# Fitting a nanobody to an acidic, partly oily surface

A surface that mixes carboxylates with hydrophobic patches poses a chemical problem: a binder must cover the oily parts without stranding a charge away from water. The target here is a halobacterial output domain-containing protein from Haloarchaeobius, and the binder is a nanobody.

Target sequence: MHEDEHTESKATVQRQFDFEGIDPSMAVVQTLAEATEQPPLQVETLFDYIDPDALDTLLRSSGHGDFEPVTSVVFSIEERTVTVGCDGFVVVAGP

Starting nanobody: QVQLVEYGGGSVQAGGYLRLSCVASGSNFSNIAMGWYRQAPGKERELVASILGDYTYPYADSVKGRFTISRDNAKNTVYLQMNSLKPEDTAVYYCAAADLRYRSTIYWGQGTQVTVSS

Co-folded model of the target and the binder:
Amino acid sequence: MHEDEHTESKATVQRQFDFEGIDPSMAVVQTLAEATEQPPLQVETLFDYIDPDALDTLLRSSGHGDFEPVTSVVFSIEERTVTVGCDGFVVVAGP
Amino acid sequence: QVQLVEYGGGSVQAGGYLRLSCVASGSNFSNIAMGWYRQAPGKERELVASILGDYTYPYADSVKGRFTISRDNAKNTVYLQMNSLKPEDTAVYYCAAADLRYRSTIYWGQGTQVTVSS
């Protein structure tokens, strides 16, 4: 029963993006706004938790990098866990 | 730096419709959150709708089903389609924008008056 999740379980939001059309950092902000149910104009600034340029660079390295070990980045924003995959998958879990 | 100019306000009878637009100038429009607030006389400014990428925050209950926010990145413009207007929709409507990936300042337009007569 998922209809009363706002009280008993932590909301998990997942989205699929095309990183050719949107930066990974922007995809995170968009997914976080949905997960927190906050207006986008009132959501916390991503830079306070992770460097958006660094995140974008790591997840866009597949085209010309000589390494391929980075398939996802996982980090925390307060009590939430954010997972961003190089395939465009973004998950925000918790609290 | 982002500058916002609202268009499309005016007077209309109840049941009518208006389409507001907000033209953004400056930098990087596609990477910013945008939205519409309104302020009726004697009331606090309230969020009506906002959009970031393809995500629209749920509308204020009072406008749900009647108002639709959308954006056209090619024209650097965000729209608010307002249908089935009611006298209680009378307010100054403000466009707002911010880039939430970095330290953000909320930029505000000058406001456009919407008046709905019964």

All structures and outcomes come from computer prediction, and none from the bench. Numbering runs sequentially along each chain, without an antibody scheme. Every swap is in the binder, and each mutant is compared with the parent sequence, the best design so far.

## A to P at position 97, Y to M at 102

How does this CDR3 pair fare? Predicted binding is weaker, with no reliable pose. Binder A97 only grazes target L41, but Y102 rests on target P52 and hydrogen-bonds to D53. Methionine lacks that hydroxyl, and proline may distort the backbone.

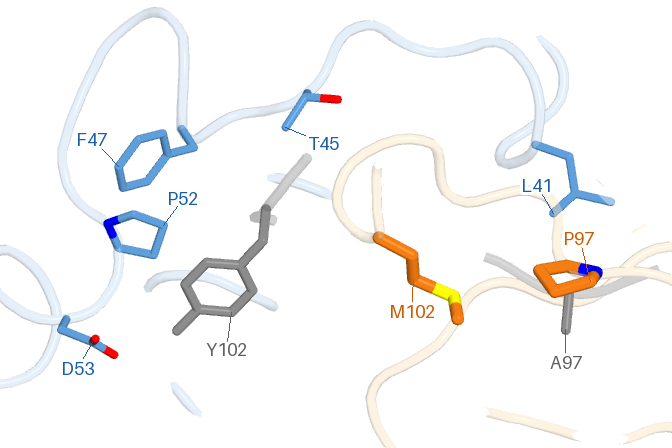
Y102M and A97P overlaid on the parent pose near target L41, P52 and D53, with old side chains gray, new ones orange and target residues blue. Throughout, dashed lines are the polar contacts of just the one model drawn; some don't hold up in repeat predictions, and the text doesn't count them.

## G to E at position 53, D to G at 54

What if CDR2's acid moves one place? The change is predicted to be neutral, and the parent stays. Binder D54's salt bridge to target R15 and hydrogen bond to Q30 disappear, while E53 settles against Q30. Either those bonds matter little or the new contact compensates.

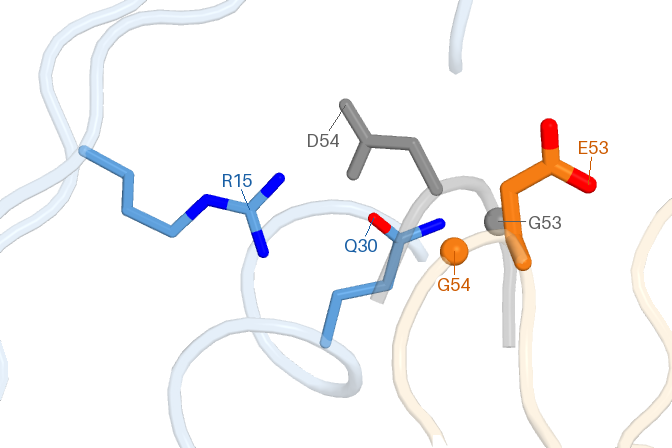
G53E and D54G beside target R15 and Q30.

## S to M at position 50, Y to R at 55, R to T at 101

What comes of altering both loops? Predicted binding is much weaker, and placement becomes uncertain. Binder S50 and Y55 both touch target P40 in the parent. R101 pairs with target D23, hydrogen-bonds to S25 and lies along M26, V29 and P52, a reach threonine cannot match.

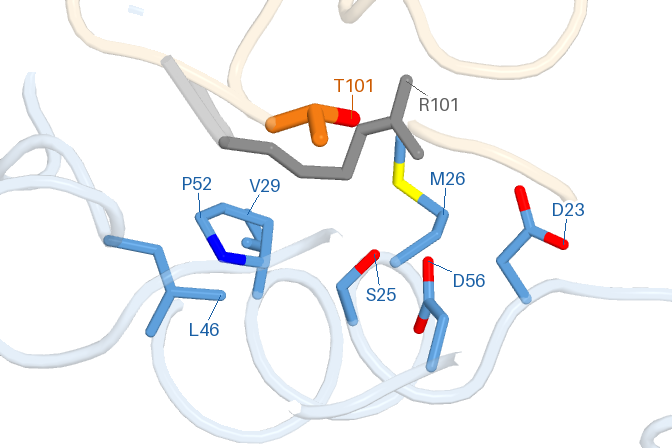
R101T overlaid on the parent pose near target D23, S25 and P52.

## Y to F at position 57, R to S at 101, Y to G at 102

Can these three side chains shrink? The set is predicted to be deleterious, leaving no dependable pose. Binder 57 gives up the hydroxyl that bonds to target E37's backbone. The larger loss is probably at 101 and 102, whose side chains cover target P52 and bind D23 and D53.

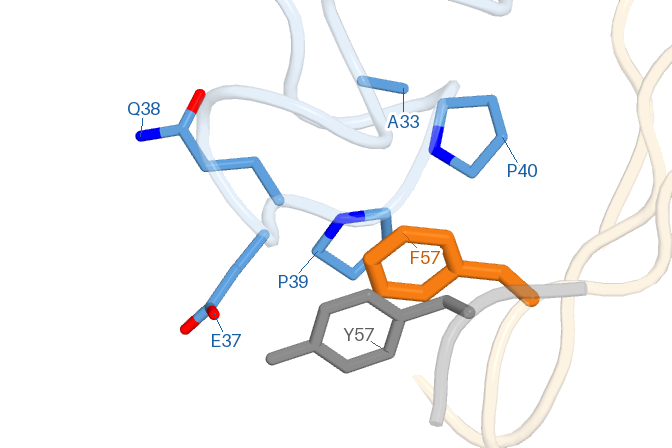
Y57F beside target E37, P39 and P40.

## L to M at position 52, D to Q at 54, Y to V at 102

How does this trio compare? It is expected to be a weaker binder, with its position unresolved. Methionine keeps binder 52 oily where leucine meets target M26, V29 and P40. However, Q54 cannot form a salt bridge with target R15, and V102 cannot replace tyrosine's bond to D53.

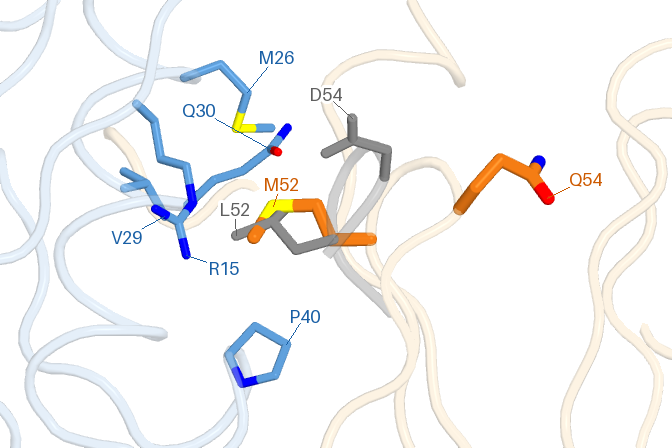
L52M and D54Q near target R15, M26 and Q30.

## S to N at position 50, G to S at 53, L to F at 100

Is there room for larger side chains? The swaps are predicted to destabilize the complex, and no clear pose emerges. Binder S50 and L100 both meet target P40, while G53 skims Q30. Crowding is a plausible, unconfirmed cause.

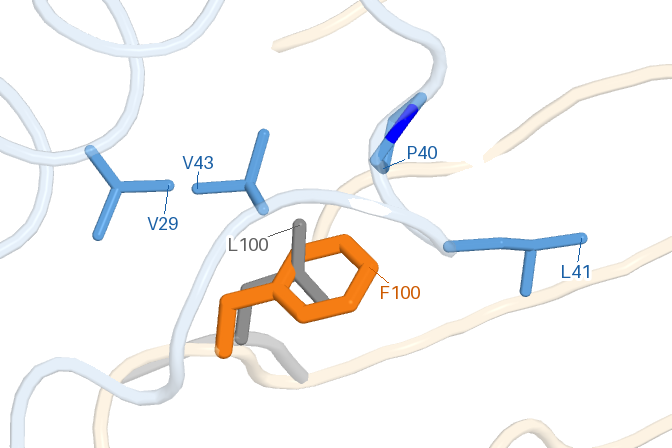
L100F near target V29, P40 and L41.

## Y to R at position 55, Y to D at 102

What happens when charges replace two rings? This is predicted to be damaging, and the fit becomes uncertain. Binder Y55 lies on target A33, E34 and P40. Arginine might suit E34, but both rings are lost, and D102 could be repelled by target D53.

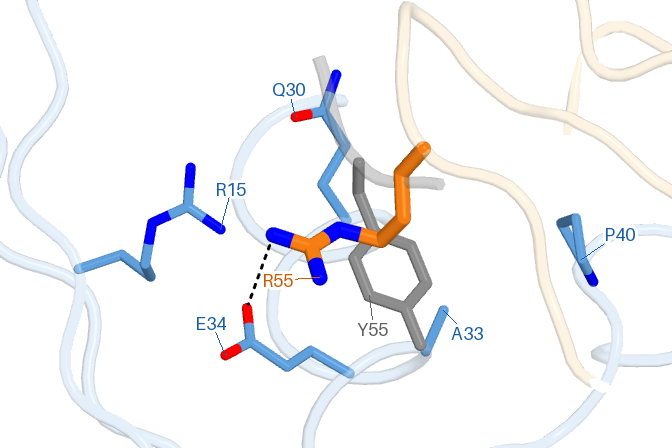
Y55R near target A33, E34 and P40.

## L to Q at position 52, D to E at 54

What does a more polar CDR2 do? Predicted binding is stronger, and this mutant becomes the parent sequence. Binder Q52 lies against target V29, Q30 and A33, giving up leucine's contacts with M26 and P40. E54 bonds to Q30 through its backbone, and the R15 salt bridge goes. Binder Y57 gains a hydrogen bond to target Q38's backbone. The contacts do not clearly explain the gain.

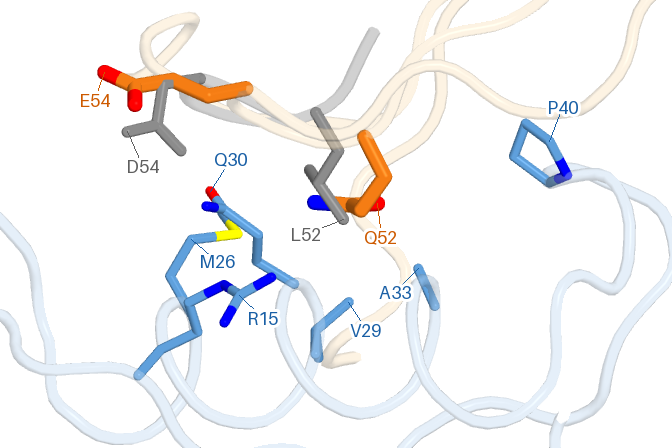
L52Q and D54E near target R15, V29, Q30 and A33.

## E to L at position 54, Y to N at 55, Y to V at 102

Where does this combination land? It is expected to be a far weaker binder, without a trustworthy pose. Leucine could keep binder 54's backbone bond to target Q30. Suspicion therefore falls more on the lost rings, Y55 against target A33 and E34, and Y102 against P52 and D53.

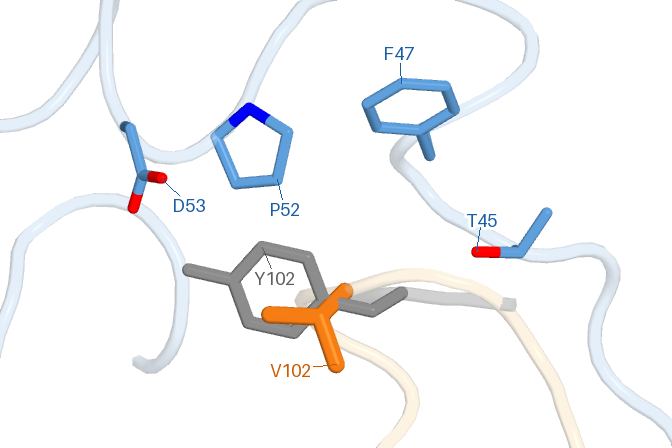
Y102V near target P52 and D53.

## G to M at position 53, Y to F at 57, A to Y at 96

What follows from more hydrophobic surface? The swaps are predicted to stabilize the complex, and all are carried forward. Binder M53 reaches target I22, and Y96 covers P40 and L41, where alanine only brushed L41. F57 loses the bond to target Q38 but keeps A33, P39 and P40. Binder N31 also gains a hydrogen bond to target D23. Better coverage of oily patches probably helps.

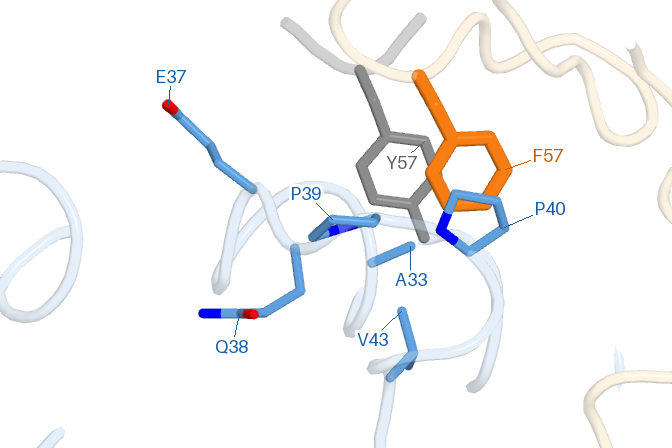
Y57F beside target A33, P39 and P40.

## N to S at position 31, F to G at 57, R to G at 101

How does the new parent take trimming? The result is predicted to be severely damaging, with no settled pose. Glycines erase binder F57's ring at target P39 and P40, and R101's salt bridges to D23 and D56. Serine may also fall short of binder N31's partner, target D23.

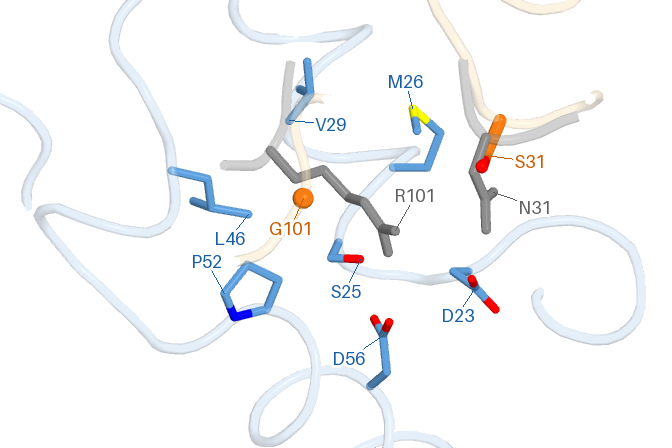
R101G and N31S overlaid on the parent pose near target D23, M26 and D56.

## E to L at position 54, Y to N at 96, I to A at 106

What is the effect of these three? Predicted binding is far weaker, and placement is unreliable. Binder E54 now hardly reaches target Q30, but Y96 and I106 both press on L41. Asparagine and alanine would probably leave that leucine poorly covered.

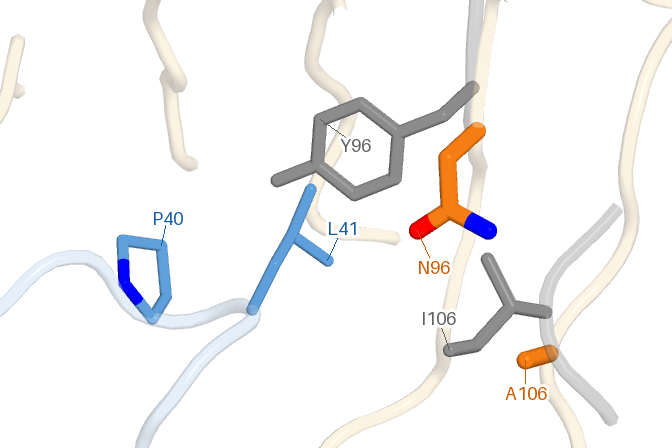
Y96N and I106A near target P40 and L41.

## Y to F at position 96, R to W at 103, I to L at 106

How does this CDR3 variant do? It is predicted to be strongly deleterious, and no convincing pose remains. Binder 96 and 106, which meet target L41, stay hydrophobic. Tryptophan cannot reproduce R103's salt bridge with target D48, making it the likeliest cause.

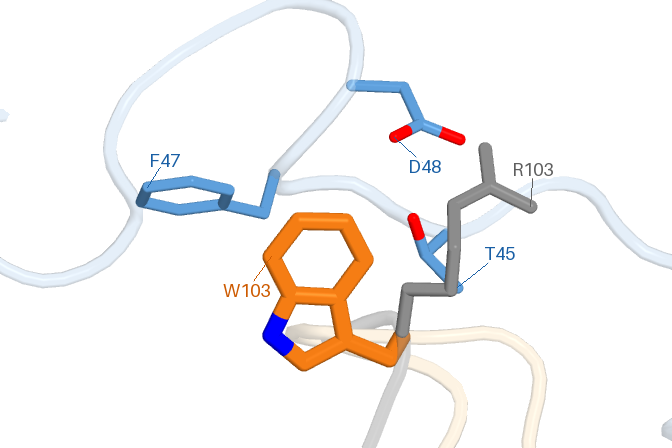
R103W near target F47 and D48.

## N to I at position 31, Y to M at 102, R to L at 103

Can oily side chains stand in here? The swaps are predicted to destabilize the complex greatly, leaving its geometry in doubt. Binder N31, Y102 and R103 engage target D23, D53 and D48, respectively. None of the replacement side chains offers those acids a comparable partner.

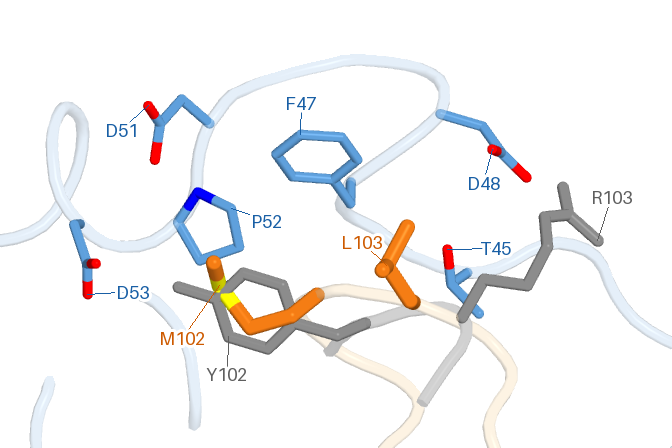
Y102M and R103L near target D48, P52 and D53.

## I to K at position 32, T to P at 56, Y to F at 96, I to V at 106

What do these scattered swaps produce? They are predicted to be beneficial, giving a new parent sequence. Binder F96 and V106 keep target L41 covered, so position 96 can do without its hydroxyl. K32 makes no lasting contact, and N31 lets go of target D23 and M26.

In CDR2, binder P56 gains a backbone bond to target Q30, Q52 bonds to M26's backbone, and Y55 reaches F17. Proline may favor this arrangement, though no mutant tests it alone.

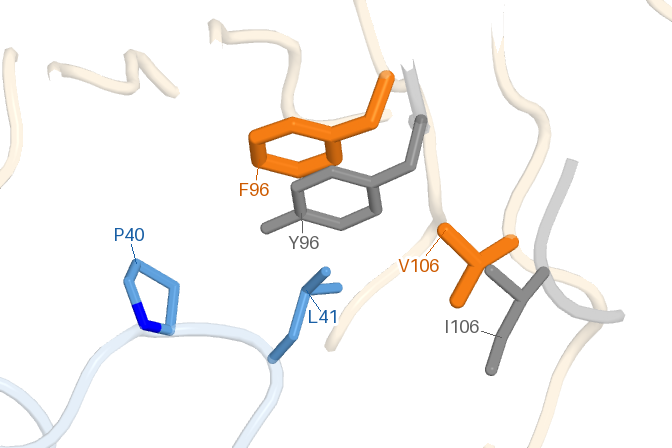
Y96F and I106V near target P40 and L41.

## Q to F at position 52, Y to R at 55, R to S at 101

What if ring and charge are relocated? Predicted binding is much weaker, with no credible pose. Phenylalanine lacks the amide of binder Q52, which bonds to target M26 and Q30. Y55's ring leaves target F17 and I22, and S101 cannot replace the salt bridge to D56.

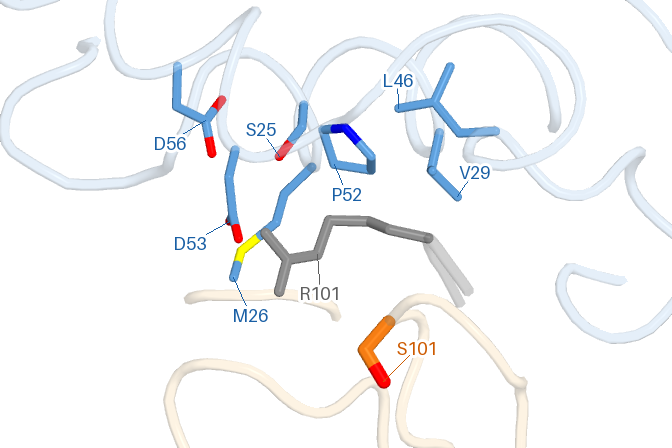
R101S overlaid on the parent pose near target S25, P52 and D56.

## S to H at position 50, F to D at 96, L to Y at 100, R to E at 101

How do added acids and rings fare? The set is predicted to be highly deleterious, and placement is unclear. Binder D96 would put a charge beside oily target L41, and E101 would face the like charge of D56. H50 and Y100 may also crowd target P40.

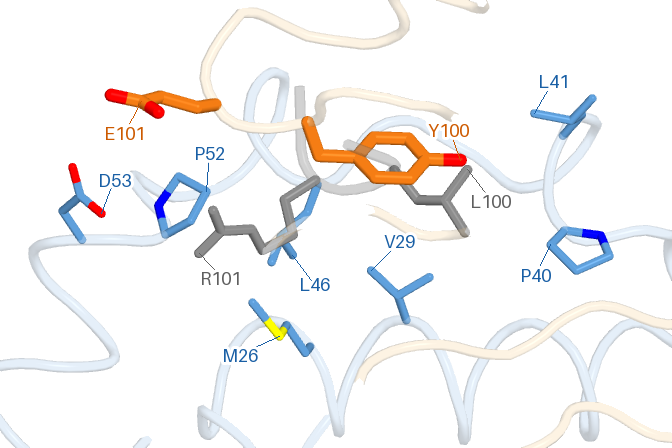
R101E and L100Y overlaid on the parent pose near target V29, P40 and P52.

## Y to L at position 55, F to V at 96

Can aliphatic groups replace these rings? This mutant is expected to be a much weaker binder, although it retains a modelled pose. Binder V96 still touches target L41. L55 meets target Q30 and E34, losing F17, I22 and the bond to D18's backbone, while binder Q52 releases target M26. The disturbed CDR2 seems the likelier cause, but the smaller valine may contribute.

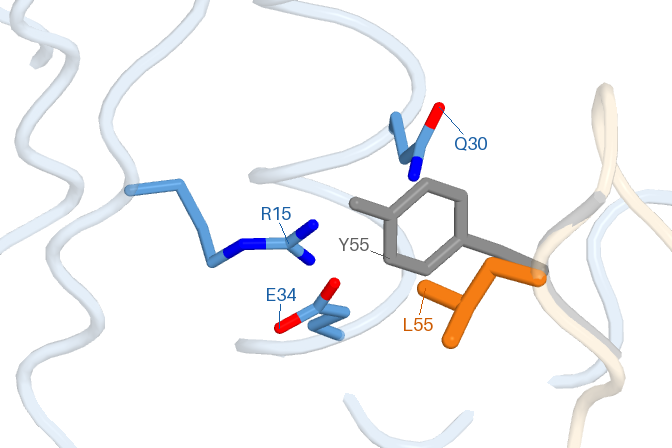
Y55L near target R15, Q30 and E34, with the old binder overlaid on the new pose.

## What this target asks of a binder

The best design carries K32, Q52, M53, E54, P56, F57, F96 and V106. Its predicted binding is far stronger than the starting nanobody's, and its interface is modelled with confidence.

Final sequence: QVQLVEYGGGSVQAGGYLRLSCVASGSNFSNKAMGWYRQAPGKERELVASIQMEYPFPYADSVKGRFTISRDNAKNTVYLQMNSLKPEDTAVYYCFAADLRYRSTVYWGQGTQVTVSS

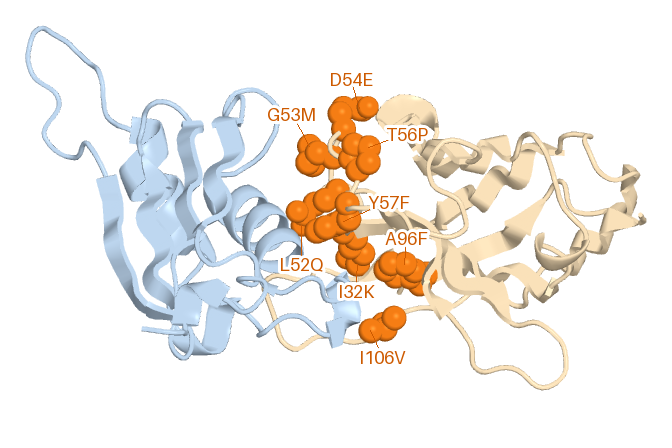
The final complex, with the target pale blue, the binder pale orange and side chains that differ from the start as orange spheres.

Because swaps always come in groups, individual roles remain inferences. The predictions favor hydrophobic cover for target L41 from binder F96, L100 and V106, backed by framework Y37 and W108, with F57 over target V29, A33 and P40. In CDR2, they favor hydrogen bonds to target Q30 from Q52 and the backbone at 55 and 56, alongside M53 on target I22 and M26, and Y55 on F17 and I22.

Against the acids, they favor binder R101 for target D56, Y102 for D53 and R103 for D48. Every mutant that alters one of these three, or Y55, has weaker predicted binding. The predictions argue against removing those side chains, facing the acids with more negative charge, or putting small polar groups beside target L41.